User: What surface does this minibinder cover on its target, a DUF3791 domain-containing protein from Bacteroidales?

Target: MSEKTEMMADMVKNLAALLTERYSNMTMEEALATVFNSDTYRKVMDSRTHFYHQSPHYVFAFLEEELAKGKFE

Starting binder: GLTFSERIVNVLHAIGAGDDEALDRAIDQFVDALKGDDDAHFESFVTFFNVLTDVLPDAFAGMTRRQRKKLERANESAWRRFAASERRARAASN

Folding the sequences together gives this model.
């Protein structure tokens, strides 16, 4: 059980790190806020999706697609 | 109104802005949002606290003692409530 929570936290950290790597002007606070506010994060926290088991790069692709869709609104 | 995730975002924005008054309000509102027995909120809180202390340790250390204690006590409570919920779930599945 604590393993699941650790995996979820690790995923959040990895996604935020990937955001700061991709967007050099984004602070860690901004990256974390982006992750916590995303539908991708909600899928990570929902064990039914199996997202928290996946690699960070696999999940990051979903986050990037989500952010791209938000730009068309 | 605000969702639990939006409460987390408010704390992070206050940290990034360096606005201590906003941070104090955001922490109070965030901790207050843990009322009730919503296991998803407890899990989200402990996830956030882990991330905050591991990834933003300077921000956490820079909080006031009141702010840190409030978050630490809420984290302890959330873990106890989450652990109790897990024991009930295991007992029910046996």

Model: It covers a helical, largely nonpolar patch that includes target A9, V12, L32, F36 and M45, along with the charged K4, K13 and E29. All structures and binding effects here are computed, not measured. Each round is compared with the reference, the best design so far.

User: What about binder replacements D to S at position 20 and T to S at position 64?

Model: Neither original residue has a lasting target contact. Predicted binding is about the same. The serines also stay off the interface, which probably explains why.

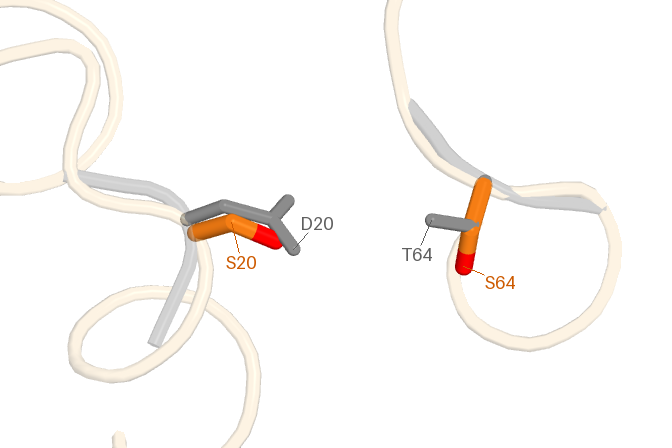
D to S at position 20 and T to S at position 64, old side chains gray and new orange, with no target residues (otherwise blue) near enough to draw. In every panel, a dashed line is a polar contact in that particular model; the text follows the consensus of the predictions, so the two can differ.

User: And E to F at position 43 with V to L at position 51?

Model: Binder E43 forms a salt bridge with target K4 and touches M8 and M45, while binder V51 nestles among target A9, V12, K13 and L32. The pair is predicted to impair binding severely. F43 loses the salt bridge, and L51 trades target L32 for F36. Either could contribute.

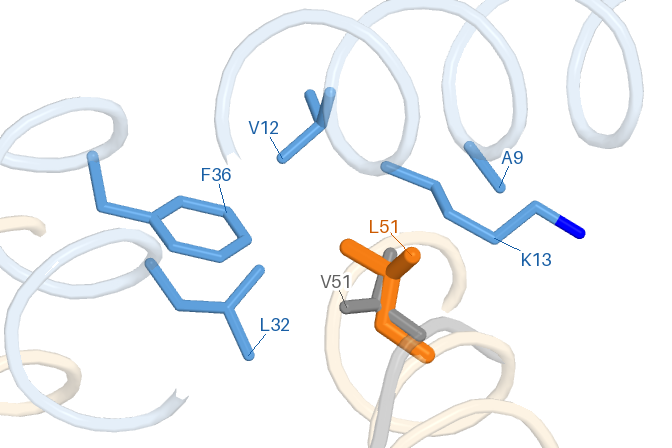
V to L at position 51, among target A9, V12, K13, L32 and F36.

User: What does W to Q at position 79 do?

Model: Binder W79 rests on target T5. Expected affinity hardly moves. Glutamine only grazes target M1, so the large ring seems dispensable.

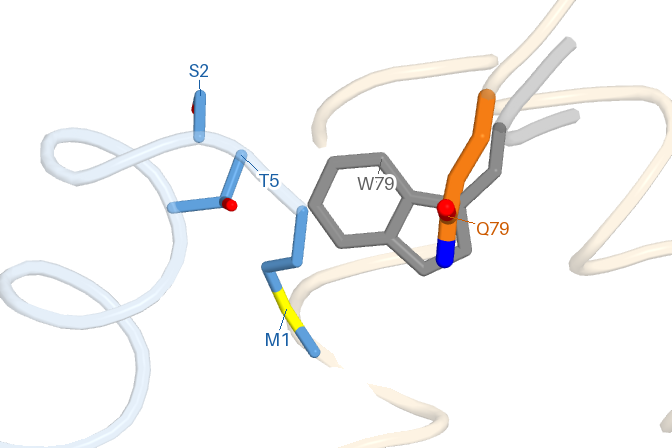
W to Q at position 79, near target M1, S2 and T5.

User: How about E to F at position 43 with F to M at position 82?

Model: Binder E43 pairs with target K4, and binder F82 brushes target T5. The predicted effect is neutral. F43 lies against target K4 and M45, while M82 makes no stable contact. This points to L51 as the likelier cause of the earlier loss.

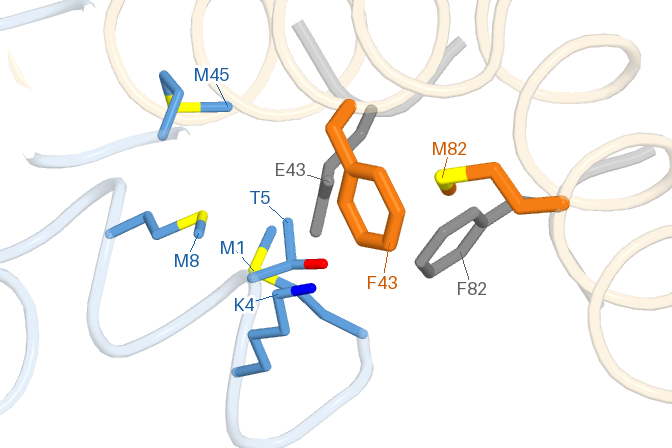
E to F at position 43 and F to M at position 82, with target K4, T5 and M45.

User: And D to P at position 39 with V to I at position 46?

Model: Binder D39 is off the interface, and V46 just reaches target T5. This variant is a better predicted binder and becomes the reference, carrying both replacements forward. The longer I46 settles against target T5. P39 makes no lasting contact but may steady the start of the binder's third helix, as proline often does. Their contributions cannot be separated.

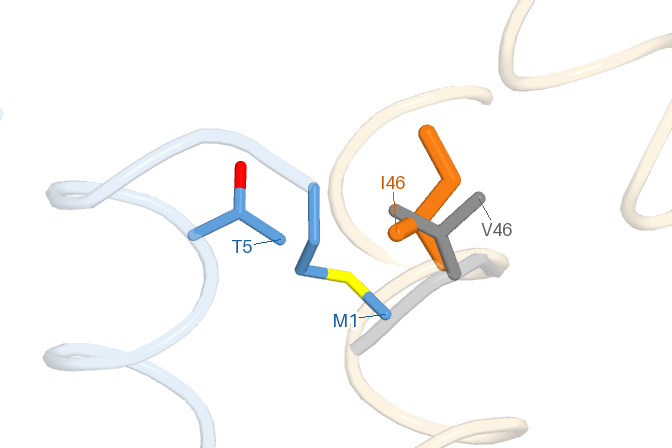
V to I at position 46, beside target M1 and T5.

User: What about E to L at position 43 with W to F at position 79?

Model: Binder E43 still pairs with target K4, and binder W79 now touches target M1. Predicted binding holds level. L43 meets target T5, M8 and M45, and F79 keeps the M1 contact. Binder E86 picks up a salt bridge to target K4, possibly compensating.

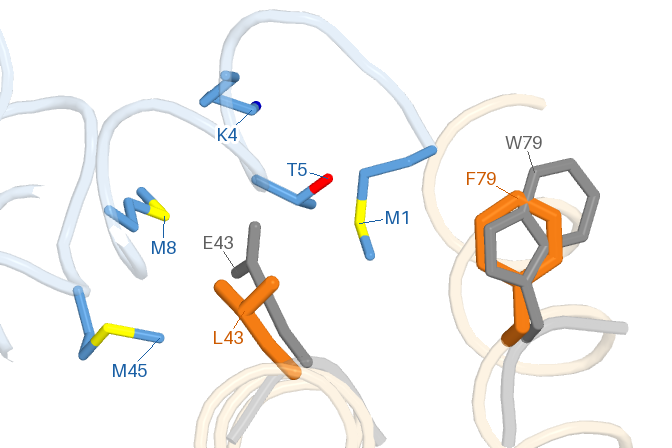
E to L at position 43 and W to F at position 79, with target M1, K4, M8 and M45.

User: And L to Y at position 12 with E to F at position 43?

Model: Binder L12 covers target L32, A33 and F36, while E43 holds its salt bridge. Together the replacements are expected to reduce affinity. Y12 keeps those neighbors, but the salt bridge goes, as does binder S5's hydrogen bond to the target F36 backbone. Since F43 is tolerated in another pairing, tyrosine is the likelier cause.

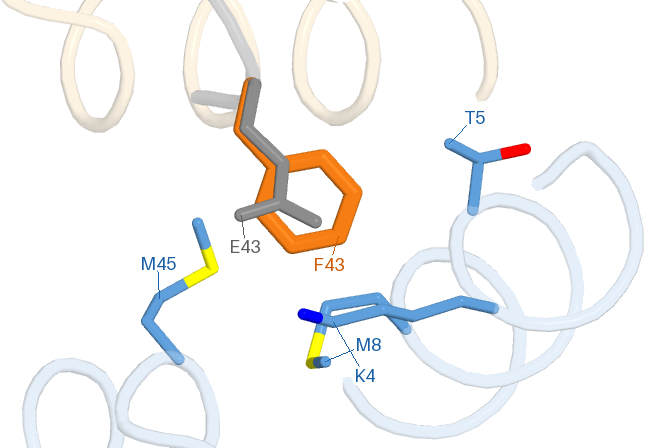
E to F at position 43, with target K4, T5, M8 and M45.

User: What does V to L at position 51 do alone?

Model: Binder V51 sits among target A9, V12, K13 and L32. The predicted effect is negative. Leucine gains target F36 but loses A9 and L32, and binder N50 loses its hydrogen bond to target K13. The pocket apparently suits compact valine better than a longer side chain.

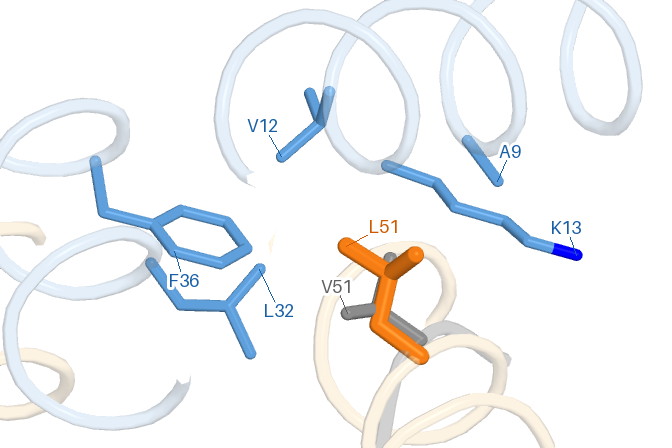
V to L at position 51, with target V12, K13, L32 and F36.

User: And L to F at position 12?

Model: Binder L12 lies across target L32, A33 and F36. Expected affinity is little changed. Phenylalanine keeps these contacts, although binder S5 again loses its hydrogen bond. A ring evidently fits, suggesting that tyrosine's difficulty is its hydroxyl in a nonpolar setting.

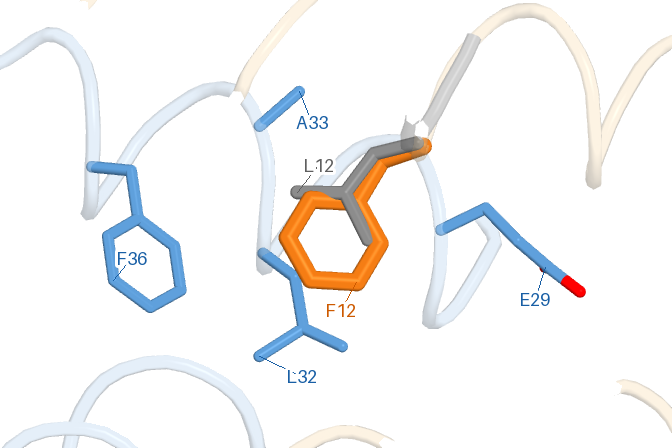
L to F at position 12, against target L32, A33 and F36.

User: How about I to Y at position 15 with V to F at position 51?

Model: Binder I15 leans on target E29, and V51 fills its pocket. This is a far poorer predicted binder. It has no reliable placement on the target, so its contacts are unknown. Phenylalanine plausibly overfills a site that already disfavors leucine, though Y15 may contribute.

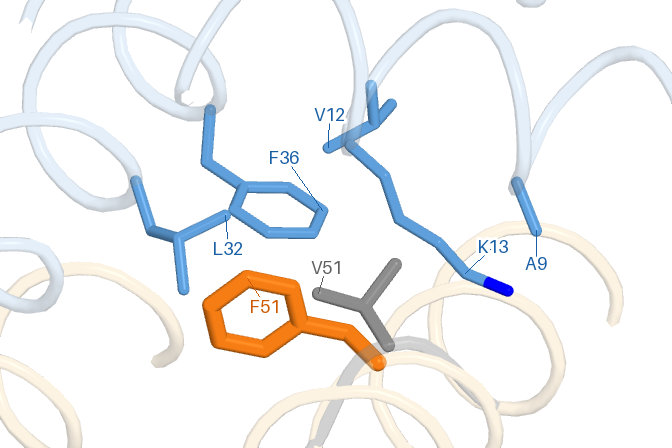
V to F at position 51, overlaid on the reference's pose, with target A9, V12, K13, L32 and F36.

User: And S to V at position 44 with T to L at position 47?

Model: Binder S44 hydrogen-bonds to target Y41, and binder T47 touches target A9 and M45. Predicted binding stays similar. L47 additionally reaches target M8 and F36, but V44 cannot make the hydrogen bond, and binder V51 slips off target V12. Gains and losses may cancel.

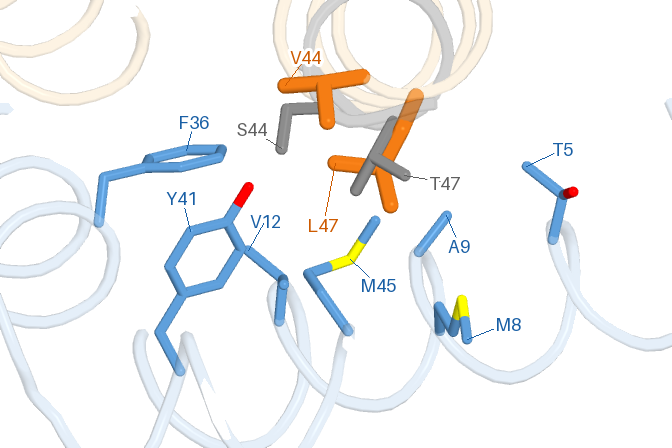
S to V at position 44 and T to L at position 47, with target M8, F36, Y41 and M45.

User: What about G to R at position 16 with N to K at position 50?

Model: Binder G16 skims target E29, while binder N50 touches target A9 and hydrogen-bonds to K13. No clear change in affinity is expected. R16 gains a salt bridge with target E30 and a hydrogen bond to T27, but K50 puts positive charge beside target K13, perhaps offsetting them.

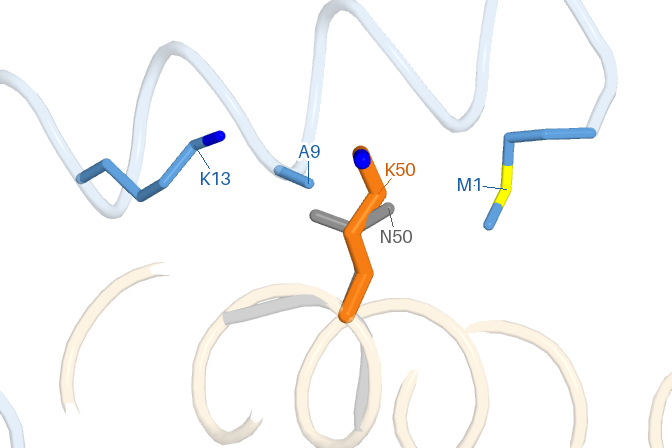
N to K at position 50, near target M1, A9 and K13.

User: And I to T at position 8?

Model: Binder I8 rests against target F36. The predicted effect is negligible. Threonine keeps that contact, which may suffice even though binder S5's hydrogen bond disappears.

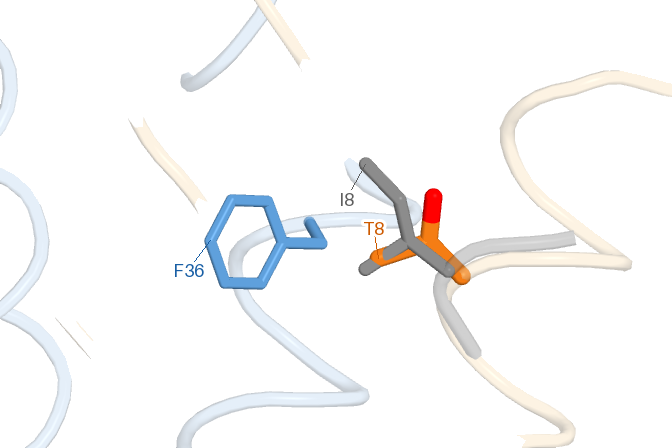
I to T at position 8, beside target F36.

User: What about I to Q at position 8?

Model: The isoleucine's partner is again target F36. Modelled binding remains comparable. Glutamine also reaches the ring, while binder S44 loses its bond to target Y41. Position 8 seems to accept polar side chains.

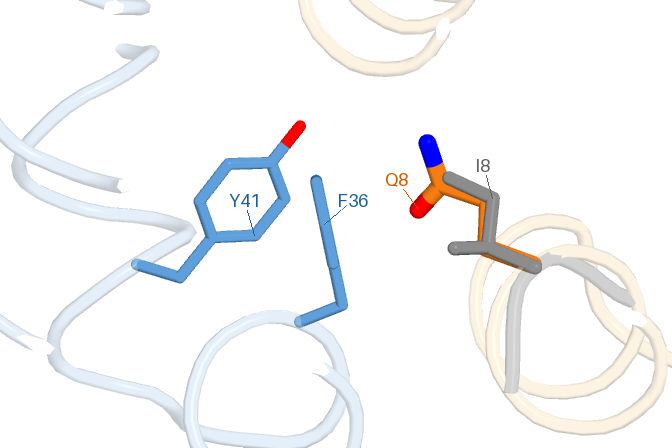
I to Q at position 8, with target F36 and Y41.

User: And T to V at position 47?

Model: Binder T47 contacts target A9 and M45. The replacement is predicted to boost binding and joins the reference. Valine keeps both partners, and binder E43 gains a hydrogen bond to target T5. Exchanging a hydroxyl for a methyl probably suits this nonpolar spot without adding leucine's bulk.

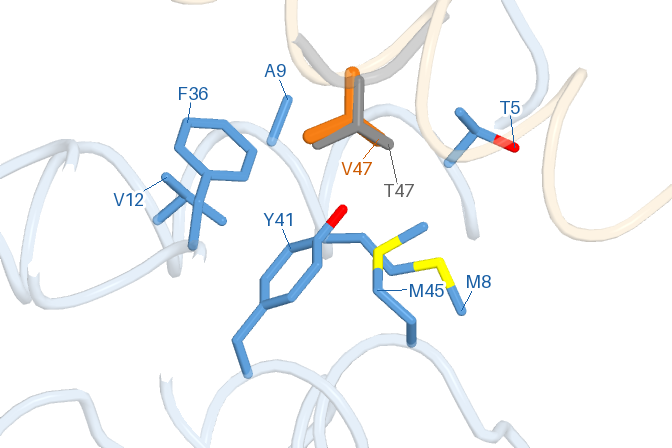
T to V at position 47, with target T5, A9 and M45.

User: How about G to P at position 36 with W to Q at position 79?

Model: Binder G36 lies in a loop off the interface, and W79 touches target M1. Predicted binding is essentially unchanged. Proline adds no contact and glutamine only grazes M1, again suggesting that the tryptophan contributes little.

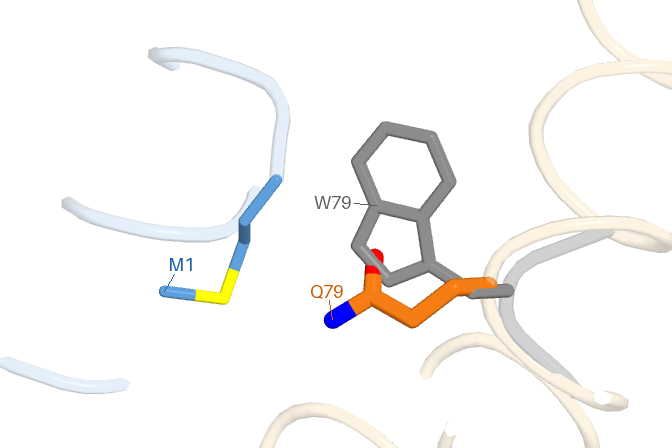
W to Q at position 79, near target M1.

User: And F to L at position 42?

Model: Binder F42 has no persistent target contact. Expected affinity stays about level, probably because leucine makes none either.

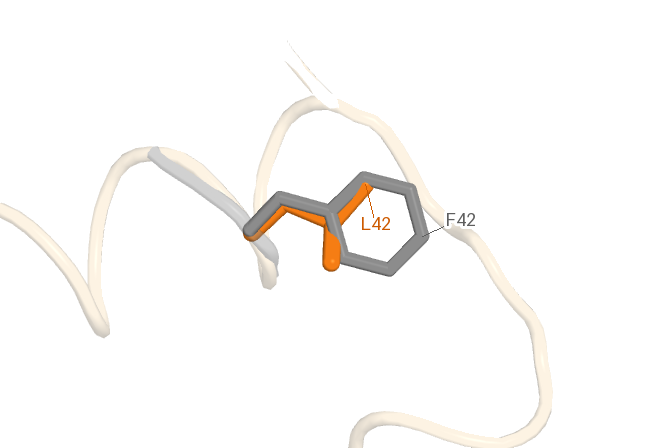
F to L at position 42, with no target residue near enough to draw.

User: Which design comes out best, and what does this target want?

Model: The best carries D to P at position 39, V to I at position 46 and T to V at position 47. It is a far better predicted binder than the start, with a confidently modelled interface.

Its sequence: GLTFSERIVNVLHAIGAGDDEALDRAIDQFVDALKGDDPAHFESFIVFFNVLTDVLPDAFAGMTRRQRKKLERANESAWRRFAASERRARAASN

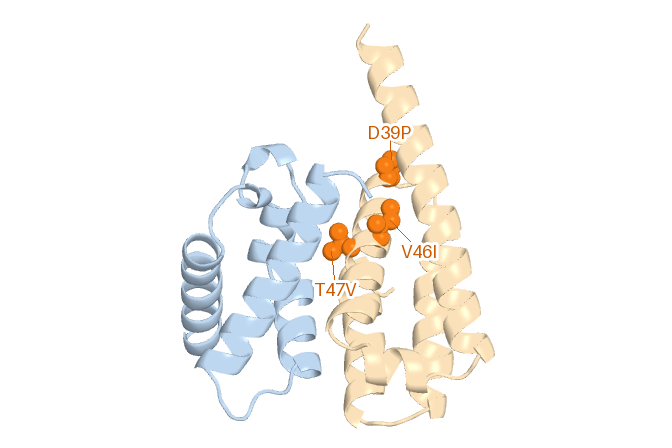
The final complex, target pale blue and binder pale orange, with side chains that differ from the start as orange spheres.

The predictions favor a closely fitted nonpolar center on the binder's third helix: valine at 47 against target A9 and M45, and valine at 51 against target V12, K13 and L32. Isoleucine at 46, which ends up against target M1, is favored together with proline at 39.

Leucine or phenylalanine at binder position 12 covers target L32, A33 and F36. Binder F48, V55 and L56 extend the nonpolar contact, though no round varies them. Binder N50 and D54 give target K13 polar and acidic partners, while binder positions 8, 43 and 79 appear permissive.

The predictions argue against enlarging position 51 and, less certainly, against tyrosine at 12. They favor matching side-chain size and polarity to each site over simply adding contacts.